The target is a DUF1214 domain-containing protein from Pseudomonadota, possibly just one domain of it. The site is mostly loops, bordered by strands and a short stretch of helix.

Target sequence: MSTATLENDVVLNDPVLNGEAWRNFCAELADIGDMILDPGNPANPIDRAEGYRYLTRLLRLGLEQQIEARDFSFPFFYQLSHTTAKIGADNPDNVYWNARINGSFDYKITVKRGTMAYFSILANAFRYQEDGTNLATGKLIDSDIEWDENGVAELFASCTPQPKNWLRLEPDANMLIVRQSYLDRANEKPGEFQIERIGGPATPEPLNPAALGAGLKETLSFLRGIVGTFIDWSKLFREKPNSFPDIDQSMFQKGGGATDIFYAHAYWNLAPDEAWVIEVTPPECYYWNFQVDNWWMESLDYRFVKCTVNKTTAKLEPDGKLILVLSAQDPGFGNWLDTAGHNEGTVLLRWAGATDNPLPEAKVVKLANIRK

Starting minibinder, 75 residues: SEKYEKIDDEEAFNLYQRTEQAQLQQFLDLHPDASEEELEAQKQIALSVFIAYMKNHYGLSEEEVRERLRERLSQ

Computed backbone of the complex, before any changes:
């Protein structure tokens, strides 16, 4: 058998090289669009257009993580939620940077701290086949790190102990996560981060066609999984509209929620002349926030729209009560949250580190009856 | 302290299995068409990583680590 004949057989039978992988990706991507059309989703123009934009946003995230971040010798930091791509009630106060890694490799992370109130970096091992857990194998917070006079540090991620700034890896570690949190976004600046493998090859291998094919399939799985999960969550919250149902916190923890945070999710539906008035006395806790999301559980555009408040930025009543008013127009009191042209959506209230986790009381009223 | 961490046989074997699975999966991410020979080579790399980790954190010699694995795999 000639070399030319063997090469032709490889092309003809390889789904990437013969074009099948691309055609199947496009066809399945079109099928995923039908999830937006599910009769249980809102059909009005704004929510539907947001549903398709949501798919375009998730596609960008999936392509980056599943295709571009597959070579752990050439890592980089990317975001899975940010201002124009958002997953599962993304917290407007948090900035997460992810890097896929091989835990047996050594990495140098160069960090410029910035001024955001909280910084940590942790190494995770997703041990899914054991019990579906994401276990942190090492962590450095601000106080663990030796910063130079310019607010810059080098961190060393390795299985082998390092003399300083050591981020411990176990051999099966597979993700680094940088978390930064705002207390006041208007006055805080995010840090900057770079990662490189120490002692690795100088240049990447040529792209393996089979790896591209796998990445395309994994991107589709990423889209289906996220869209399906959070549509189901929004449907669950809609079972008790305009109120905060008492939902078992274990459900949210399976979806990636932190165990020290209490999550109060709700669905809202308002006529344009209505307001949703939400009242609660915040418990003692180190942090809380409230955010308005659309039906797809994307935060509204907090860059330009008043759609979130937190412990630092909210106004409290003289007796310590928190009053939130979700409406199309500013009511003139409490903390206004702009519906931003939506008639329905979801919200999330988080209590972090509280021992008493009150659900808010909420009612729908005519805006004209309460407007000051 | 200079004292090593502690690990029992079950925990050590679980760490070995996770190390091997992670190494194989990471190689397969770039080489989903990997041959059996290539995957066997990755298993040997994973074993070397595990031995070094056990030595560095638990103070076990290479011989001691190999003996523990041999005993467990024979069951």
């Amino acid at each position: 058998m000639s070399t030319a004949t063997l090469e032709n057989d490889v092309v003809l039978n390889d789904p990437v090289l013969n074009g099948e992988a691309w055609r199947n990706f496009c066809a399945e991507l079109a099928d995923i669009g039908d999830m937006i059309l599910d009769p249980g989703n809102p059909a009005n123009p704004i929510d539907r257009a947001e549903g398709y934009r949501y798919l375009t946003r998730l596609l960008r995230l999936g392509l980056e993580q599943q295709i571009e971040a597959r070579d752990f010798s050439f890592p980089f930091f990317y975001q899975l939620s940010h201002t124009t791509a958002k997953i599962g009630a993304d917290n407007p106060d948090n900035v997460y940077w992810n890097a896929r890694i091989n835990g047996s490799f050594d990495y140098k992370i160069t960090v410029k701290r910035g001024t955001m109130a909280y910084f940590s970096i942790l190494a995770n091992a997703f041990r899914y086949q054991e019990d579906g857990t994401n276990l942190a194998t090492g962590k450095l917070i601000d106080s663990d790190i030796e910063w130079d006079e310019n607010g810059v540090a080098e961190l060393f991620a390795s299985c082998t102990p390092q003399p300083k700034n050591w981020l411990r890896l176990e051999p099966d570690a597979n993700m680094l996560i940088v978390r930064q949190s705002y207390l006041d976004r208007a006055n805080e600046k995010p840090g900057e981060f770079q990662i490189e493998r120490i002692g690795g090859p100088a240049t990447p291998e040529p792209l393996n066609p089979a790896a591209l094919g796998a990445g395309l399939k994994e991107t589709l799985s990423f889209l289906r999984g996220i869209v399906g999960t959070f549509i189901d969550w929004s449907k669950l919250f809609r079972e008790k509209p305009n109120s905060f149902p008492d939902i078992d916190q274990s459900m949210f923890q399976k979806g990636g929620g932190a165990t020290d945070i209490f999550y109060a999710h709700a669905y809202w539906n308002l006529a344009p002349d209505e307001a949703w008035v939400i009242e609660v006395t915040p418990p003692e806790c180190y942090y809380w926030n409230f955010q308005v999301d659309n039906w797809w559980m994307e935060s509204l555009d907090y860059r330009f729209v008043k759609c979130t408040v937190n412990k630092t930025t909210a106004k409290l009543e003289p007796d310590g009560k928190l009053i939130l008013v979700l409406s199309a127009q500013d009511p003139g009191f409490g903390n206004w949250l702009d519906t931003a042209g939506h008639n329905e959506g979801t919200v999330l209230l988080r209590w972090a580190g509280a021992t008493d986790n009150p659900l808010p009381e909420a009612k729908v009223v005519k805006l004209a009856n309460i407007r000051k | 302290s200079e004292k090593y961490e502690k690990i029992d046989d079950e925990e050590a074997f679980n760490l070995y299995q996770r190390t091997e699975q992670a190494q194989l999966q990471q190689f397969l991410d770039l080489h989903p068409d990997a041959s059996e020979e290539e995957l066997e080579a990755q298993k040997q790399i994973a074993l070397s990583v595990f031995i070094a980790y056990m030595k560095n954190h638990y103070g076990l010699s290479e011989e001691e680590v190999r003996e523990r694995l041999r005993e467990r795999l024979s069951q």

All structures and outcomes here come from computation, not experiment. Each round compares one binder mutation with the baseline, the best design so far.

## Round 1: H57N

With H57N, does the binder become less sticky toward the target?

Prediction: No, stickier, and H57N joins the baseline. On binder helix 2, histidine rests against target P161, W166 and R168, hydrogen-bonding to R168 and the C159 backbone. Asparagine keeps only the backbone bond, but binder N56 gains a hydrogen bond to target T160, and binder R18 trades packing against target E130 for a salt bridge to E170. The smaller residue may let its neighbours settle better.

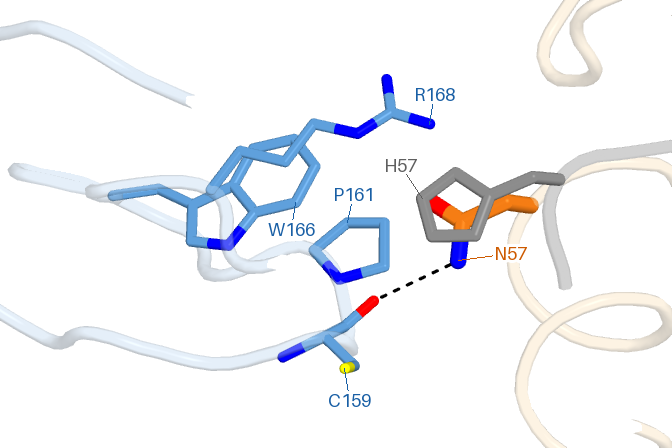
H57N, with the old side chain gray, the new one orange, and target C159, P161, W166 and R168 blue. Here and below, any dashes link polar atoms that lie close in one sampled model; the text follows the consensus of the predictions, so the two can differ.

## Round 2: P32F

How does P32F fare against the baseline?

Prediction: It fares far worse. Proline in the binder's loop sits against the target helix at A210 and A211. Phenylalanine meets target N208 and P209 instead, and contacts shift along binder helix 1, suggesting that the bulky ring displaces the binder.

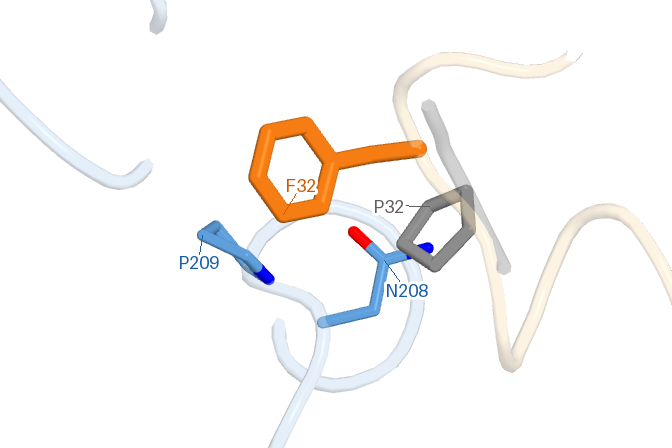
P32F near target N208 and P209, with the old binder superimposed on the new pose.

## Round 3: N56D

Does N56D favour binding or disfavour it?

Prediction: Neither, it seems, so N56 stays. Both side chains hydrogen-bond from helix 2 to target T160, and the added charge apparently matters little.

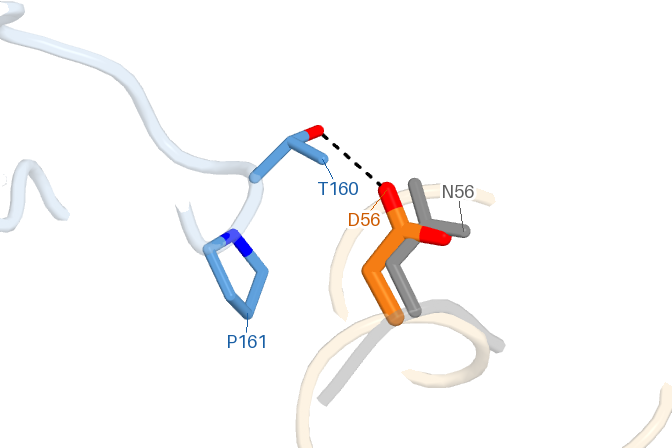
N56D beside target T160 and P161.

## Round 4: E5N

Does E5N make the binder less sticky?

Prediction: Yes, less sticky. Glutamate in this binder loop forms a salt bridge with target R168. Shorter, neutral asparagine only grazes the arginine, so the lost charge pairing is the likely cost.

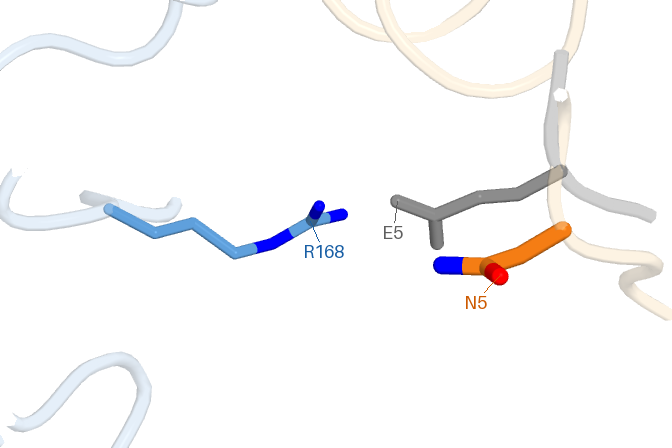
E5N beside target R168.

## Round 5: I45Y

How does I45Y compare with the baseline?

Prediction: It fares better and is carried forward. Isoleucine on helix 2 makes no lasting target contact, whereas tyrosine leans on target S104 and hydrogen-bonds to it. That longer, polar reach seems to outweigh a lost hydrogen bond between binder H31 and target E205.

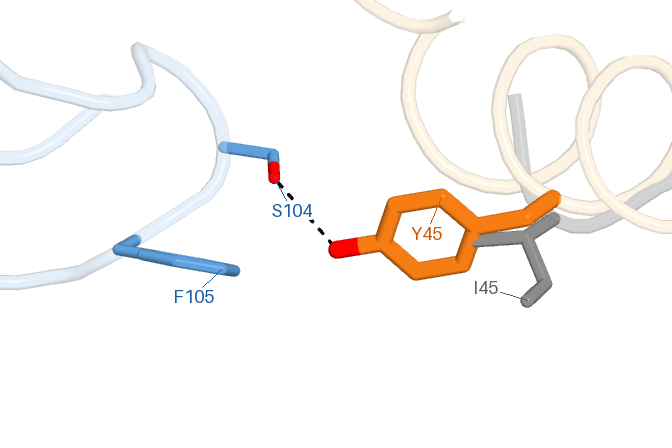
I45Y with target S104 and F105.

## Round 6: D29S

Is binding favoured or disfavoured by D29S?

Prediction: Favoured, and D29S enters the baseline. Aspartate on helix 1 forms salt bridges with target R70 and R100, but lies near negatively charged E218. Serine gives up those bridges, keeps touching target F72 and adds a hydrogen bond to the R70 backbone, while binder Q26 gains one to the target A173 backbone. These bonds and the relief from repulsion may more than repay the loss.

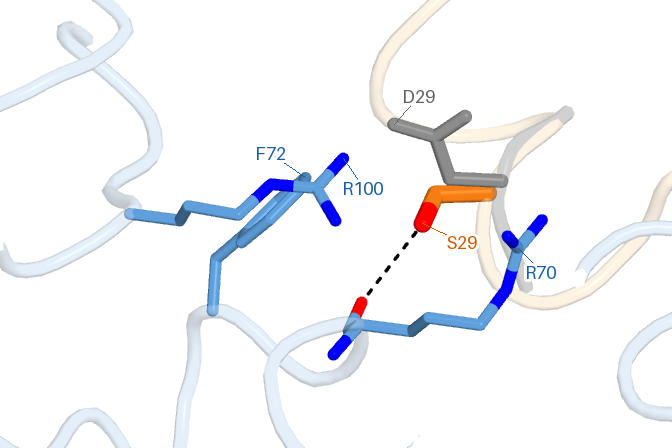
D29S among target R70, F72 and R100.

## Round 7: A22H

With A22H, is the binder less sticky?

Prediction: Yes, much less. Alanine on helix 1 nestles against target D172. Histidine keeps that contact and bonds to the target F126 backbone, but binder Q26 and S29 lose their newly gained hydrogen bonds. The larger side chain probably nudges the helix out of place.

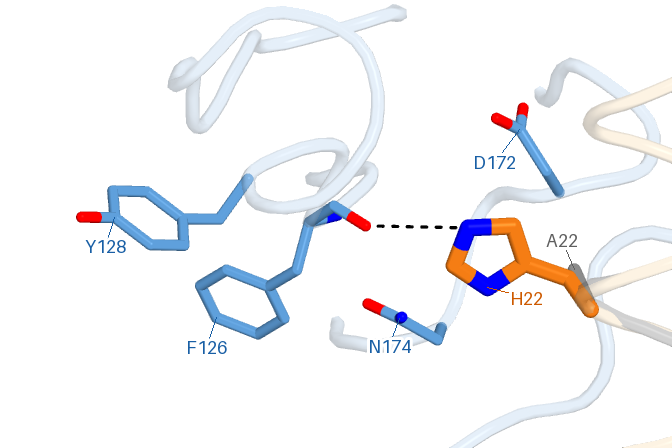
A22H with target F126, Y128, D172 and N174.

## Round 8: V49K

How would you expect V49K to fare?

Prediction: Far worse than the baseline. Valine on helix 2 touches target S104 and P171; lysine keeps only S104. Binder Y45 also loses its hold on S104, and binder Q23 its bond to the P171 backbone. A long, charged chain seems ill suited to this snug spot.

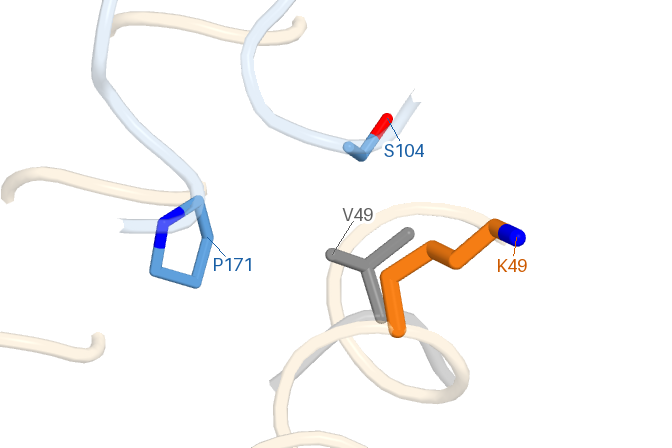
V49K beside target S104 and P171.

## Round 9: V49H

Does V49H favour binding or disfavour it?

Prediction: It strongly disfavours it. Histidine retains valine's partners and adds target C159, yet binder Q26 loses its hydrogen bond to target N102. The contacts do not fully explain the drop, though both replacements suggest a need for something compact and nonpolar.

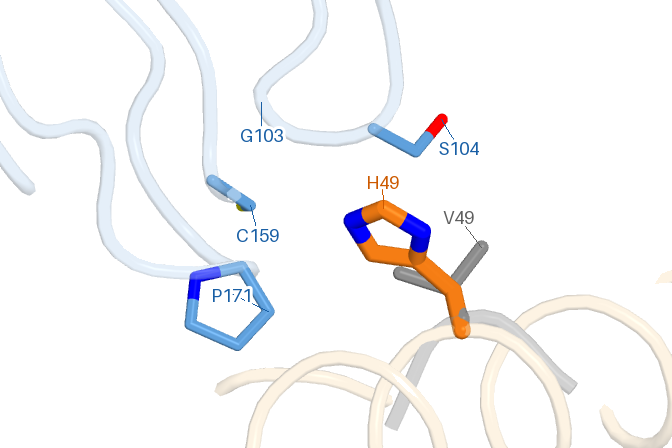
V49H among target G103, S104, C159 and P171.

## Round 10: P32M

Does P32M leave the binder less sticky?

Prediction: Yes, far less. In this baseline, proline touches target A210, A211 and A214. Methionine loses A211, and the hold of binder Q26 and S29 loosens. Taken with phenylalanine, this suggests that proline's small, rigid ring both fits the target helix and shapes the binder loop.

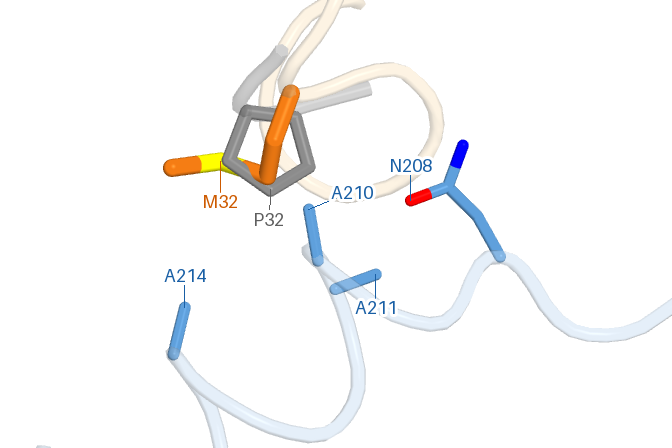
P32M with target N208, A210, A211 and A214.

## Round 11: T19F

How does T19F measure up to the baseline?

Prediction: It fares worse. Threonine on helix 1 rests on target P171, and phenylalanine reaches S104 as well. Other contacts appear, but binder E5 loses its bridge to target R168, and binder R18 and A22 stop packing against target R127 and D172, respectively. Making room for the ring may unsettle the interface.

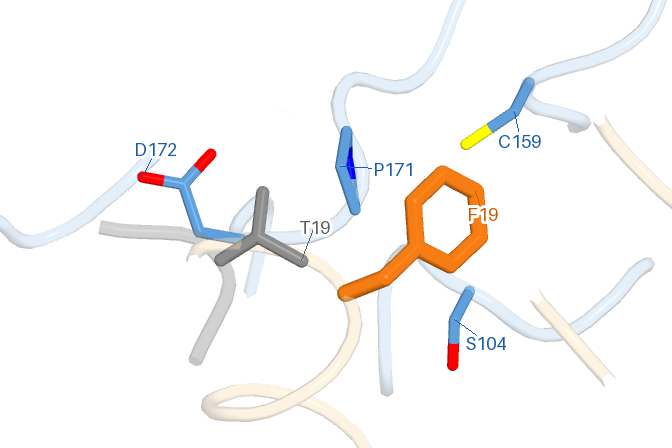
T19F among target S104, C159, P171 and D172.

## Round 12: E5K

Does E5K help binding or hinder it?

Prediction: It hinders it. Lysine replaces the salt bridge to target R168 with two positive charges close together. Alongside E5N, this argues for an acidic residue here.

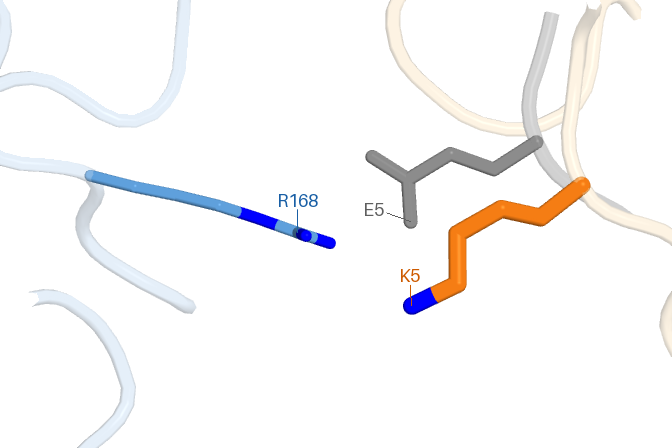
E5K near target R168.

## Round 13: R18T

With R18T, does the binder lose stickiness?

Prediction: Yes, a great deal. Arginine on helix 1 forms salt bridges with target E130 and D172, despite lying against positively charged R127. The variant cannot be placed reliably on the target, so its contacts are unknown, but threonine presumably lacks the reach and charge to engage those acids.

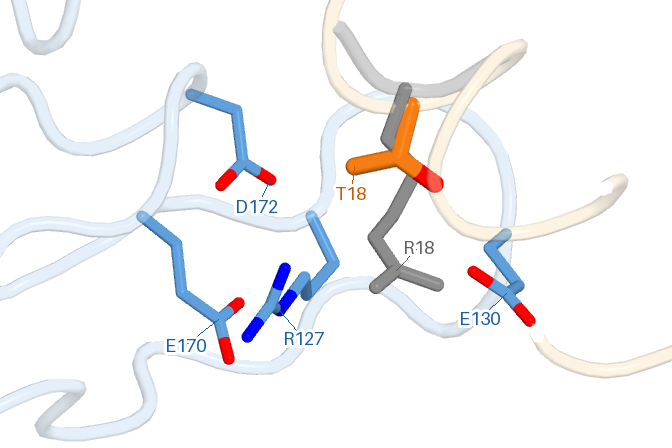
R18T superimposed on the earlier design's pose, with target R127, E130, E170 and D172.

## Round 14: Y58W

Can you say how Y58W fares against the baseline?

Prediction: It fares far worse. Tyrosine on helix 2 only brushes target R168, and tryptophan finds no consistent partner. Binder N57 gains a hydrogen bond to R168, but the salt bridges from binder E5 to R168 and binder R18 to target E130 disappear. The harm therefore looks indirect.

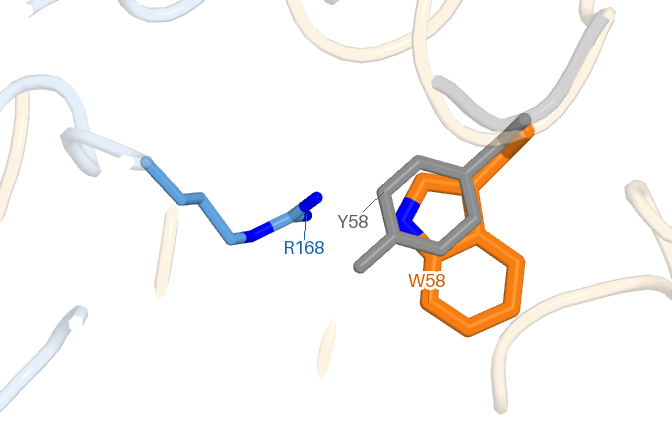
Y58W with target R168.

## Round 15: T19H

Does T19H favour binding or disfavour it?

Prediction: It disfavours it heavily. Histidine touches target P171 as threonine does, but binder V49 loses P171 and binder Y45 loses target S104. As with phenylalanine, a ring here seems to crowd out other contacts.

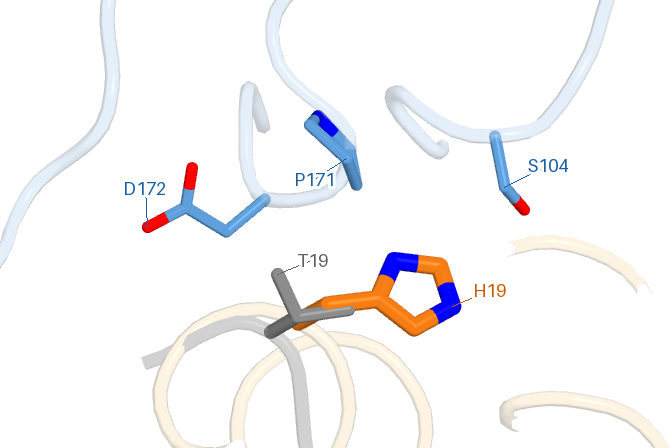
T19H near target S104, P171 and D172.

## Round 16: D33L

Is the binder less sticky with D33L?

Prediction: Yes, less sticky. Aspartate in the binder loop touches target A210 and hydrogen-bonds to N208. Leucine preserves the packing but cannot make that bond, which probably explains the decline.

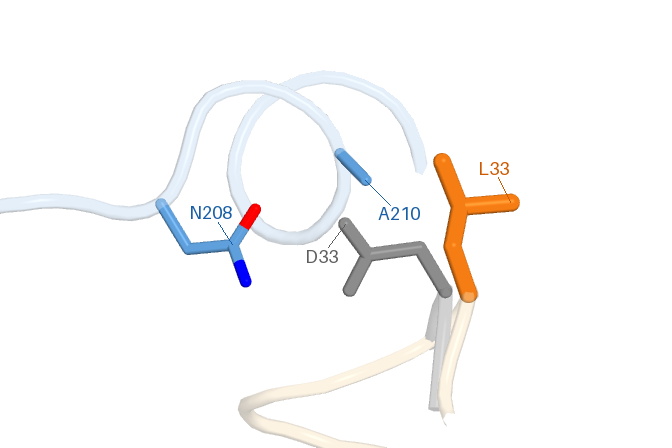
D33L beside target N208 and A210.

## What the target wants

The best design combines H57N, I45Y and D29S. It is predicted to bind far better than the start, with a confidently modelled interface.

Final sequence: SEKYEKIDDEEAFNLYQRTEQAQLQQFLSLHPDASEEELEAQKQYALSVFIAYMKNNYGLSEEEVRERLRERLSQ

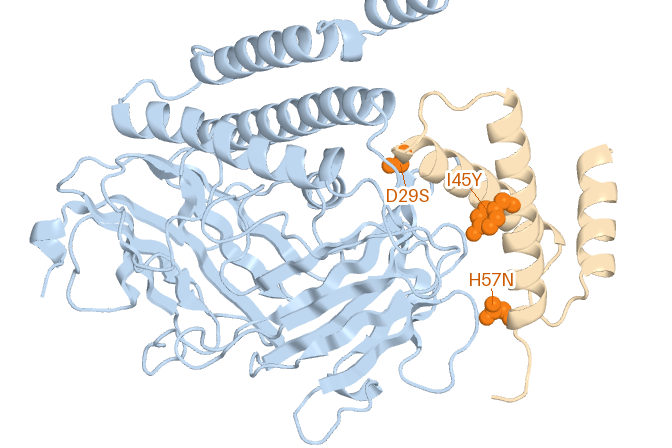
The final complex, with the target pale blue, the binder pale orange and side chains that differ from the start as orange spheres.

On binder helix 1, the predictions favour a long, positive side chain at 18 for target E130 and D172, small residues at 19 and 22, and serine over aspartate at 29. Binder Q23 and Q26, never varied, supply hydrogen bonds around target N102. In the binder loops, they favour an acid at 5 for target R168, proline at 32 against the target's helical alanines, and a hydrogen-bonding residue at 33 for target N208.

On binder helix 2, they favour tyrosine at 45 to reach target S104, compact valine at 49, asparagine or aspartate at 56, and asparagine at 57. What should be avoided? In these models, the costly choices are bulkier residues at 19, 22, 32, 49 or 58, loss of the charge pairs at 5 and 18, and a nonpolar replacement at 33.